Target, a YCII-related domain-containing protein from Micrococcales: MTTYAVTYVYDARSAERDTHRPAHRGFLAGLYAAGVLLASGPVADGDMQGALLIIEAGSAEKVAAILDTDPFAVNDLVADRAITEWAVVFGPWSS

Starting binder, a nanobody: QLQLVESGGGLVQPGGSLRLSCEASGFTVGYYRTGWYRQAPGKQRELVAYIIWKDSTKYADSVKGRFTISRDNAKNTVYLQMNSLRPEDTAIYYCAKDSGLSYDLRFDYWGKGTPVTVSS

Structure prediction before any mutation:
């Protein structure tokens, strides 16, 4: 099992994201309960809005497959996504 | 080890075409922003095109309609098809990879480049 940092970048359609946010949050809650999602939260920097997700999975391909079912991804509300292997040195899930 | 290897550059007449290739190793091109920059002598390096998740593509205004970026995930390779080339397109073309940890485009790894010359 490997830890991945996933970045989401959103476009300016905040009202459309709000419409789908309950389903998105339900999706993430299920991943959290399953031990797949370790942490997540929104990110903002000036006008940029996005998110950081910390995911444990067997491969980057598995992470991509899981997140392709995110209601935000299904509804084309994620403008950009990147999946990066992250070696956890310090933190509550470090080994 | 991360590696980006560009090929396909050369000398071409104005109006001609070239296809650049960038073969990547040490990462999967489909999970990172990958693209092409170019640098003409005495000029700053400029973004030409990039491709991101779901094959979404972006282009500099100076190349829109003439250049096409694409990706072959099976070969872990990104291509730049350059049509209707102009002398102004003369530059060294670099393949580049974003780390994925920046929310802005911050290309942090570069190939050695492949020279393209469009001569009259």
């Amino acid at each position: 099992m490997t830890t991945y940092a996933v970045t989401y970048v959103y476009d300016a359609r905040s009202a459309e994201r709000d419409t789908h946010r309950p389903a998105h949050r339900g999706f993430l809650a299920g991943l959290y309960a399953a031990g797949v999602l370790l942490a997540s939260g929104p990110v903002a920097d000036g006008d940029m809005q996005g998110a950081l997700l910390i995911i444990e999975a067997g491969s980057a391909e598995k992470v991509a497959a899981i997140l392709d079912t995110d209601p935000f991804a299904v509804n084309d509300l994620v403008a950009d996504r990147a999946i990066t292997e992250w070696a956890v040195v310090f933190g509550p899930w470090s080994s | 080890q991360l590696q980006l290897v560009e090929s396909g550059g050369g000398l071409v007449q104005p109006g001609g075409s070239l296809r650049l290739s960038c073969e990547a190793s040490g990462f999967t091109v489909g999970y990172y922003r990958t693209g092409w920059y170019r640098q003409a002598p005495g000029k700053q390096r400029e973004l030409v095109a990039y491709i991101i998740w779901k094959d979404s593509t972006k282009y500099a205004d100076s190349v829109k309609g003439r250049f096409t970026i694409s990706r072959d995930n099976a070969k872990n390779t990104v291509y730049l098809q350059m049509n209707s080339l102009r002398p102004e397109d003369t530059a060294i073309y670099y393949c580049a990879k974003d780390s994925g940890l920046s929310y802005d485009l911050r290309f942090d790894y570069w190939g050695k480049g492949t020279p393209v010359t469009v001569s009259s």

The site spans target strands around T7, V43–G50 and A79–T84, with adjoining loops and a helical patch at A60, E61 and A64. Numbering runs sequentially along each chain, without an antibody scheme. All structures and binding outcomes here come from computation, and none has been measured. Each mutant is made from the best design so far, the incumbent, and compared with it.

## W53→Y and S56→R

In the binder's CDR2, W53 rests against target A73, V78, D80 and R81, while S56 has no steady partner. What do W53→Y and S56→R do together?

Result: The pair is expected to enhance affinity, and both are kept. Y53 retains all but the A73 contact. R56 forms a salt bridge with target D76, touches A79 and hydrogen-bonds to the V78 and A79 backbones. These links may explain the gain, though neither mutation is tested alone.

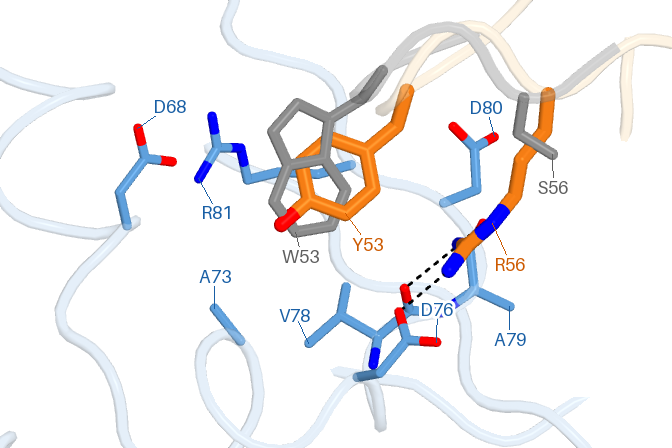
W53→Y and S56→R near target D76 and V78–R81, with old side chains gray, new ones orange and target residues blue. In every panel, a dashed line is a polar contact in that particular model; the text follows the consensus of the predictions, so the two can differ.

## D104→R

Binder D104, in CDR3, makes no lasting contact. How does the charge reversal D104→R fare?

Result: The mutant scores above the incumbent and replaces it. R104 lies against target D45, adding a salt bridge and a hydrogen bond to its backbone. A positive charge probably suits this acidic stretch better than a negative one.

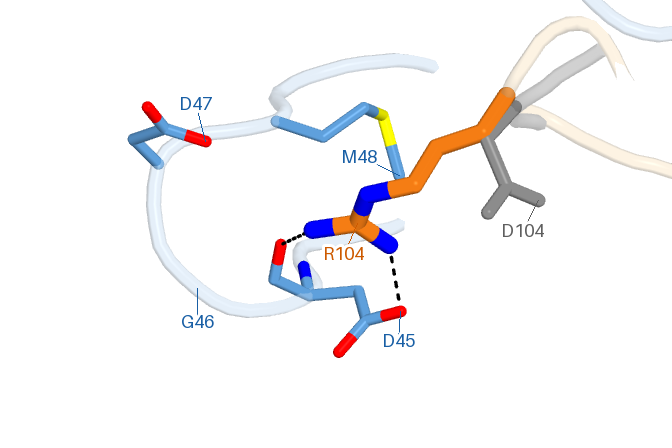
D104→R beside target D45–M48.

## Y31→R

In CDR1, Y31 covers target A60, E61, A64 and I83, pairing backbones with I83. What follows from Y31→R?

Result: Affinity is expected to fall, so Y31 stays. Arginine keeps only the A60 contact, and binder G100 loses its hydrogen bond to target T7. Despite the acidic E61, this largely nonpolar patch seems to prefer a broad ring.

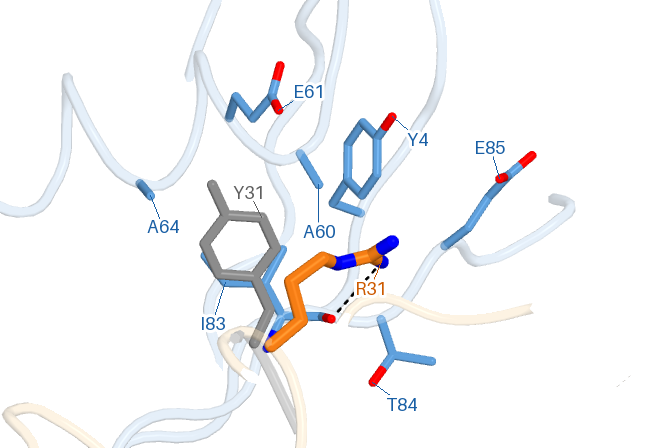
Y31→R near target A60, E61, A64 and I83.

## Y103→N

CDR3's Y103 touches target T7, Y8, V9, V43, M48 and A51, and hydrogen-bonds to the A51 backbone. How does Y103→N compare?

Result: It is predicted to be damaging and is dropped. Asparagine reaches only V9 and M48, and binder K54 loses its bond to the target's A73 backbone. A small polar group is probably a poor match for this greasy surface.

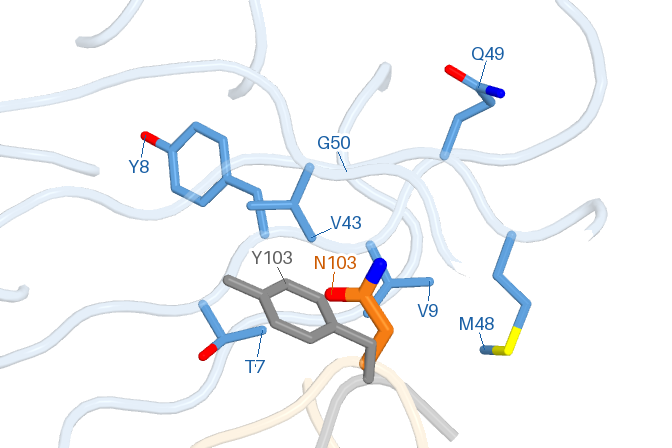
Y103→N among target T7–V9, V43 and M48.

## R33→Y

Binder R33, in CDR1, leans on target D80 and forms a salt bridge with it. What happens with R33→Y?

Result: The mutant scores far below the incumbent, which stands. No reliable binding arrangement emerges, so the new contacts are unknown. Removing the charge that pairs with D80 is a plausible cause.

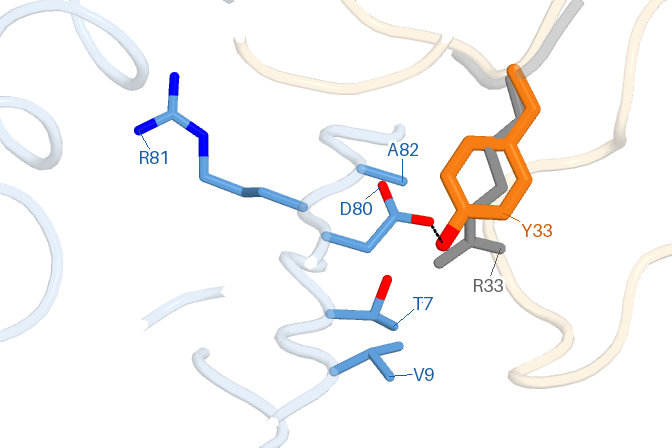
R33→Y near target T7, V9 and D80–A82.

## K54→N and G100→I

CDR2's K54 bonds to the target's A73 backbone and pairs with D76, while the backbone of CDR3's G100 bonds to target T7. What comes of K54→N with G100→I?

Result: Together they are predicted to destabilize the complex severely, and neither is kept. The binder cannot be placed with confidence. The lost charge, crowding by the branched isoleucine, or both could be responsible.

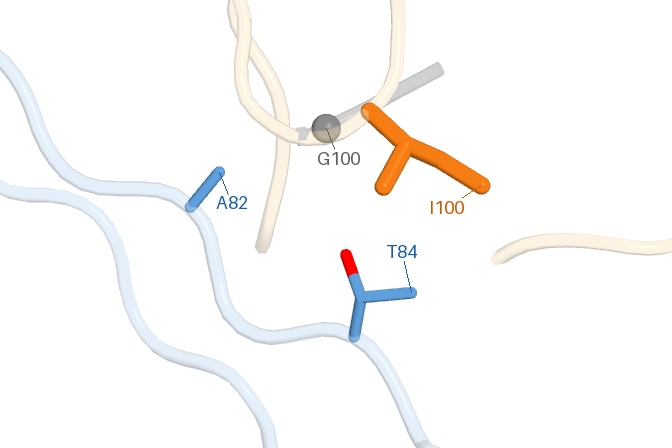
G100→I beside target A82 and T84.

## R56→Y

Binder R56 pairs with target D76, touches A79 and bonds to the V78 and A79 backbones. What is the effect of R56→Y?

Result: It is expected to reduce affinity sharply, so R56 remains. The modelled complex is too uncertain to interpret. Tyrosine cannot reproduce arginine's charge and multiple hydrogen bonds, and its rigid ring may also fit badly.

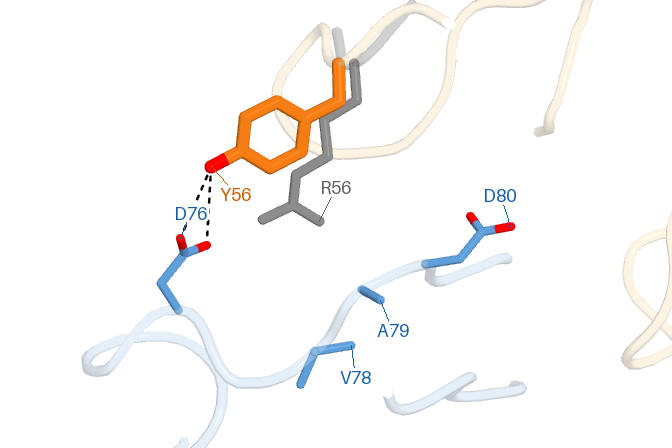
R56→Y near target D76 and V78–D80.

## Y32→H

In the incumbent, CDR1's Y32 sits against target T84. Where does Y32→H rank?

Result: The mutation is predicted to be advantageous and is carried forward. H32 hydrogen-bonds to T84, although binder K54 loses its bond to target A73 and binder R56 no longer rests on A79. The smaller ring may fit more comfortably beside this strand.

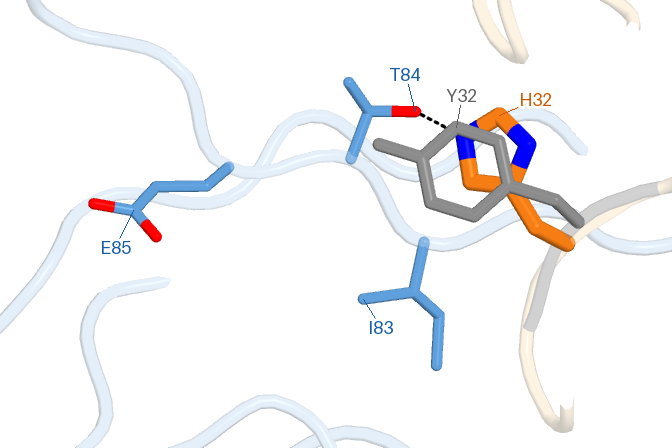
Y32→H beside target I83–E85.

## Y103→L

Binder Y103 still spans target T7–V9, V43, M48 and A51, with a hydrogen bond to the A51 backbone. What does Y103→L do?

Result: Leucine is predicted to stabilize the complex and joins the incumbent. It settles against target V43–D45 and M48–G50. Binder R104 gains packing against D45 and M48, and the binder's S99 backbone bonds to target T84, while binder R33 loses a bond to T7. Given asparagine's showing at a similar size, nonpolar fit seems to matter here.

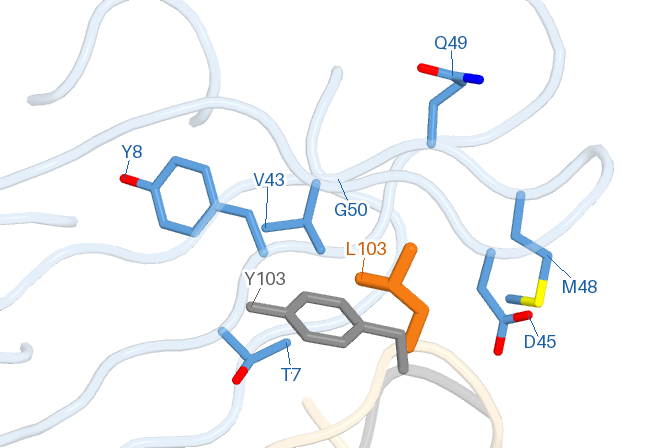
Y103→L among target V43, D45 and M48–G50.

## Y53→L and R56→G

Binder Y53 lies on target V78, D80 and R81, and binder R56 links to D76, V78 and A79. How do Y53→L and R56→G fare together?

Result: They score below the incumbent and are set aside. L53 keeps D80 and R81 and adds a backbone hydrogen bond with D80, but loses V78. G56 has no steady contact, and the bond from binder S99 to target T84 disappears amid other shifts. Losing arginine's links probably contributes, though leucine's share cannot be separated.

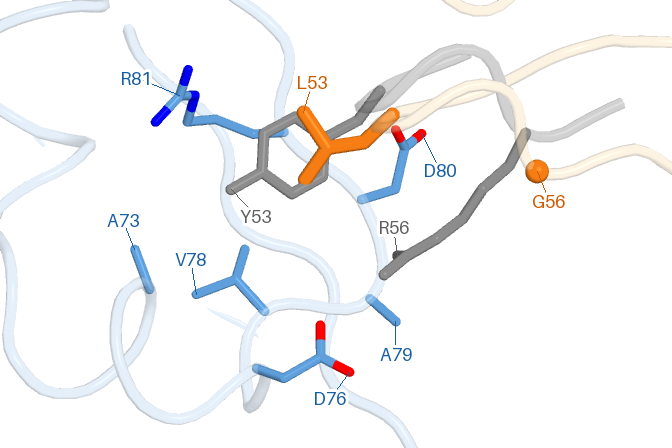
Y53→L and R56→G near target D76 and V78–R81.

## R104→F

Binder R104 now forms salt bridges with target D45 and D47, bonds to the D45 backbone and lies against D45 and M48. What changes with R104→F?

Result: This is expected to reduce affinity, and R104 is retained. Phenylalanine still touches D45 and M48 but makes none of the polar links, suggesting that packing alone is insufficient.

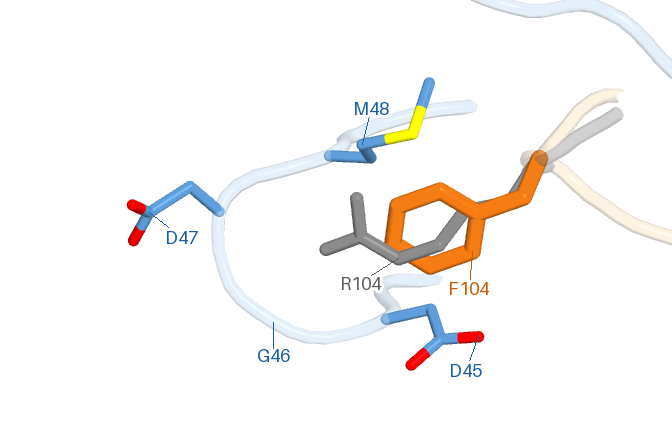
R104→F beside target D45–M48.

## L101→T and R104→T

In CDR3, L101 rests on target T84, while R104 engages target D45, D47 and M48. What if L101→T and R104→T are combined?

Result: The combination is predicted to be damaging and is discarded. T101 only grazes target T7 and T84, T104 scarcely reaches D45 and M48, and binder S99 loses its bond to T84. Shorter reach at either position and the missing charge could each contribute.

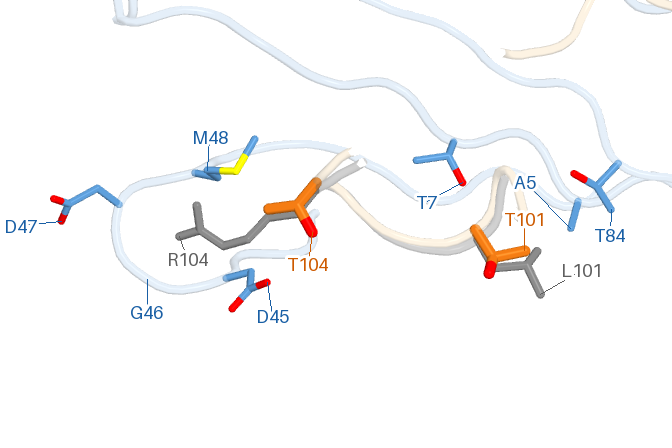
L101→T and R104→T near target T7, D45–M48 and T84.

## I52→V

CDR2's I52 touches target D80. Does trimming it with I52→V matter?

Result: The mutation is predicted to be tolerated, scoring about level with the incumbent, which keeps I52. Valine only brushes D80, so close packing here appears to contribute little.

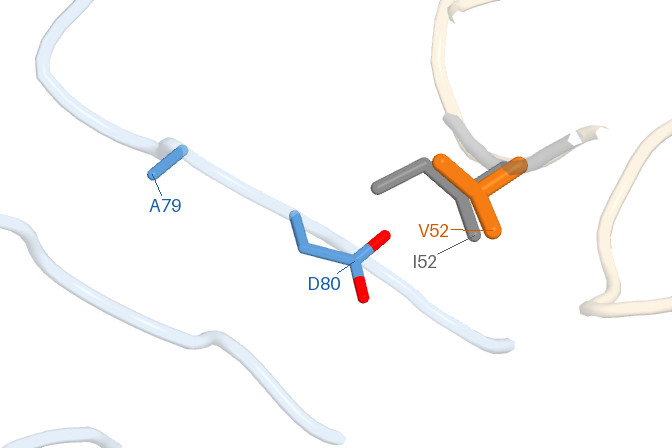
I52→V beside target A79 and D80.

## G100→N

Binder G100 meets target T7 through a backbone hydrogen bond. What does adding a side chain with G100→N do?

Result: The mutant scores below the incumbent, so glycine stays. N100 keeps the T7 bond, touches target A82 and T84 and bonds to the I83 backbone, while binder H32 loses its bond to T84. These contacts do not clearly explain the decline; backbone strain or burial of a polar group might.

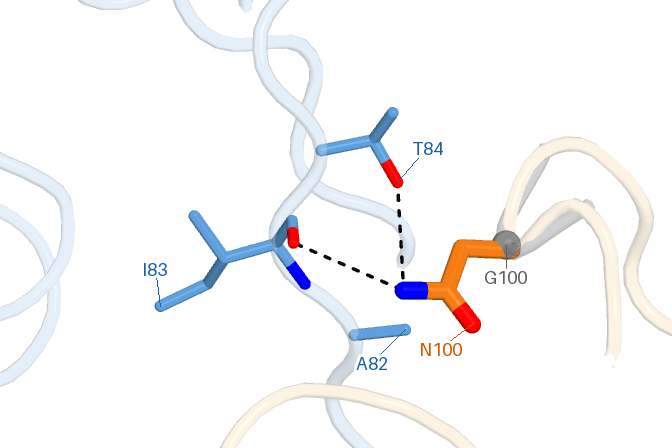
G100→N beside target A82–T84.

## H32→W

Binder H32 hydrogen-bonds to target T84. How does the larger ring of H32→W fare?

Result: Tryptophan is predicted to destabilize the complex and is not adopted. It finds no steady contact, although binder R33 gains packing against target D80. As with tyrosine, the ring may be too bulky.

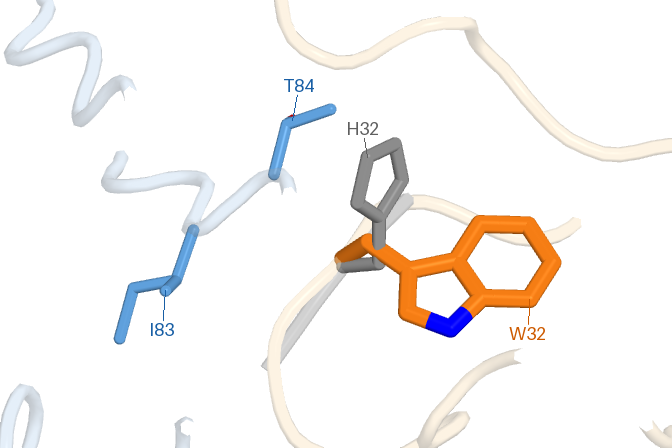
H32→W beside target I83 and T84.

## H32→L

What if H32→L replaces the same histidine, the partner of target T84, with a nonpolar side chain?

Result: Expected affinity is about unchanged, and H32 stays. Leucine lightly touches target A82–T84, while binder R33 shifts its packing from A82 to D80. Moderate size may therefore matter more than the hydrogen bond.

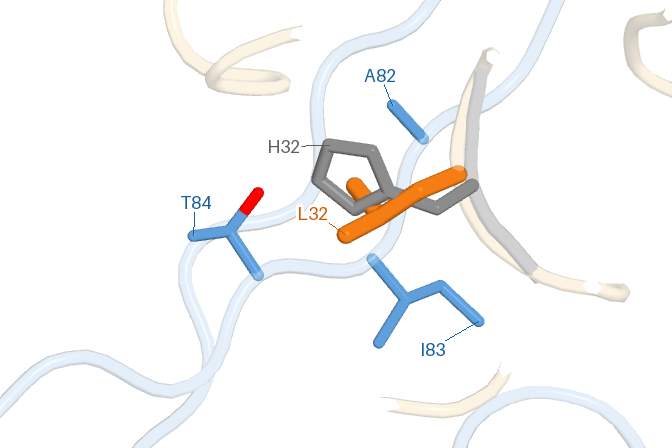
H32→L beside target A82–T84.

## H32→N and Y53→Q

With binder H32 bonded to target T84 and binder Y53 against V78, D80 and R81, what do H32→N and Y53→Q bring?

Result: The pair is expected to reduce affinity, leaving the incumbent in place. N32 only skims target I83 and T84. Q53 keeps D80 and R81 but trades packing on V78 for a bond to its backbone. Looser contact at either position could account for the loss.

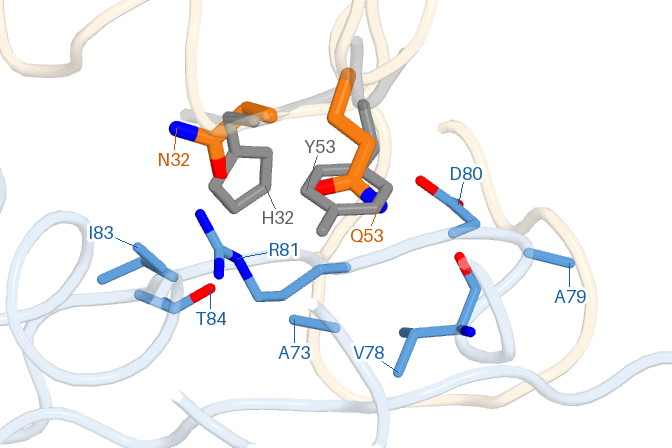
H32→N and Y53→Q near target V78–R81, I83 and T84.

## Y31→H and Y53→N

Binder Y31 covers the target's helical patch and I83, while binder Y53 covers V78, D80 and R81. How do Y31→H and Y53→N compare with the two tyrosines?

Result: This mutant scores far below the incumbent and is rejected. H31 holds target I83 but loses A60, E61 and A64, N53 loses V78, and binder S99 no longer bonds to T84. Shedding nonpolar contact in two places probably explains the drop, though neither mutation is isolated.

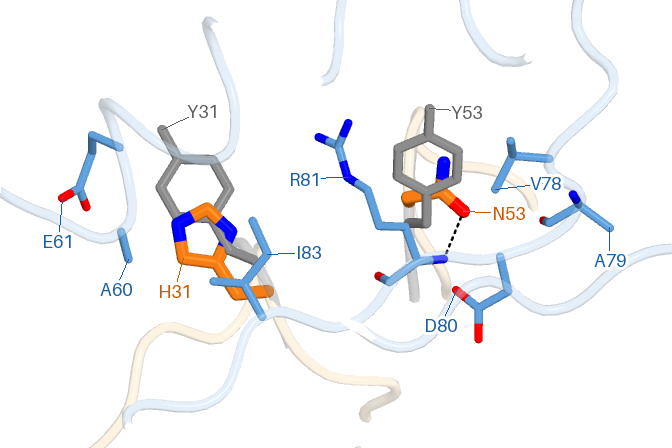
Y31→H and Y53→N near target A60, E61, V78–R81 and I83.

## What does this target want from a binder?

The best design carries Y32→H, W53→Y, S56→R, Y103→L and D104→R. It scores far above the start, and its interface is predicted with confidence.

Its sequence: QLQLVESGGGLVQPGGSLRLSCEASGFTVGYHRTGWYRQAPGKQRELVAYIIYKDRTKYADSVKGRFTISRDNAKNTVYLQMNSLRPEDTAIYYCAKDSGLSLRLRFDYWGKGTPVTVSS

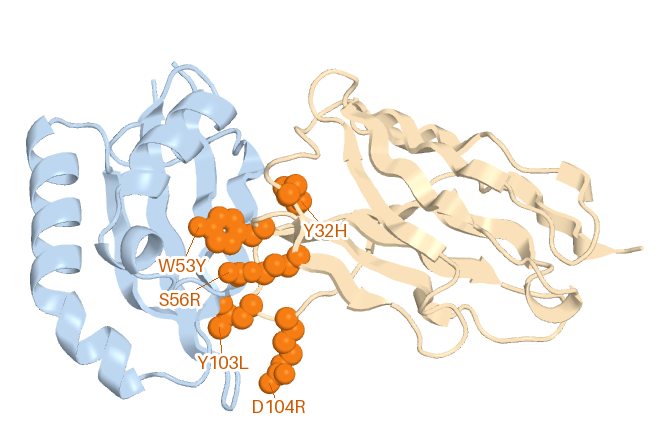
The whole final complex, with the target pale blue, the binder pale orange and side chains that differ from the start as orange spheres.

The predictions favor arginines facing the target's aspartates: binder R33 at D80, R56 at D76, and R104 at D45 and D47. An aromatic replacement at any of them is predicted to be damaging, especially at 33 and 56.

They also favor nonpolar coverage, with binder Y31 across the helical patch and L103 against target V43 and M48. Binder Y53, K54 and L101 look worth keeping, though that evidence comes only from paired mutations. Along the target strand bearing T84, modest size appears preferable: histidine or leucine at binder position 32, and glycine at 100. Position 52 accepts isoleucine or valine.

On these predictions, the changes to avoid are removing the paired charges, putting arginine at 31 or a small polar residue at 103, and adding bulk at 32 or 100, even where it creates new contacts.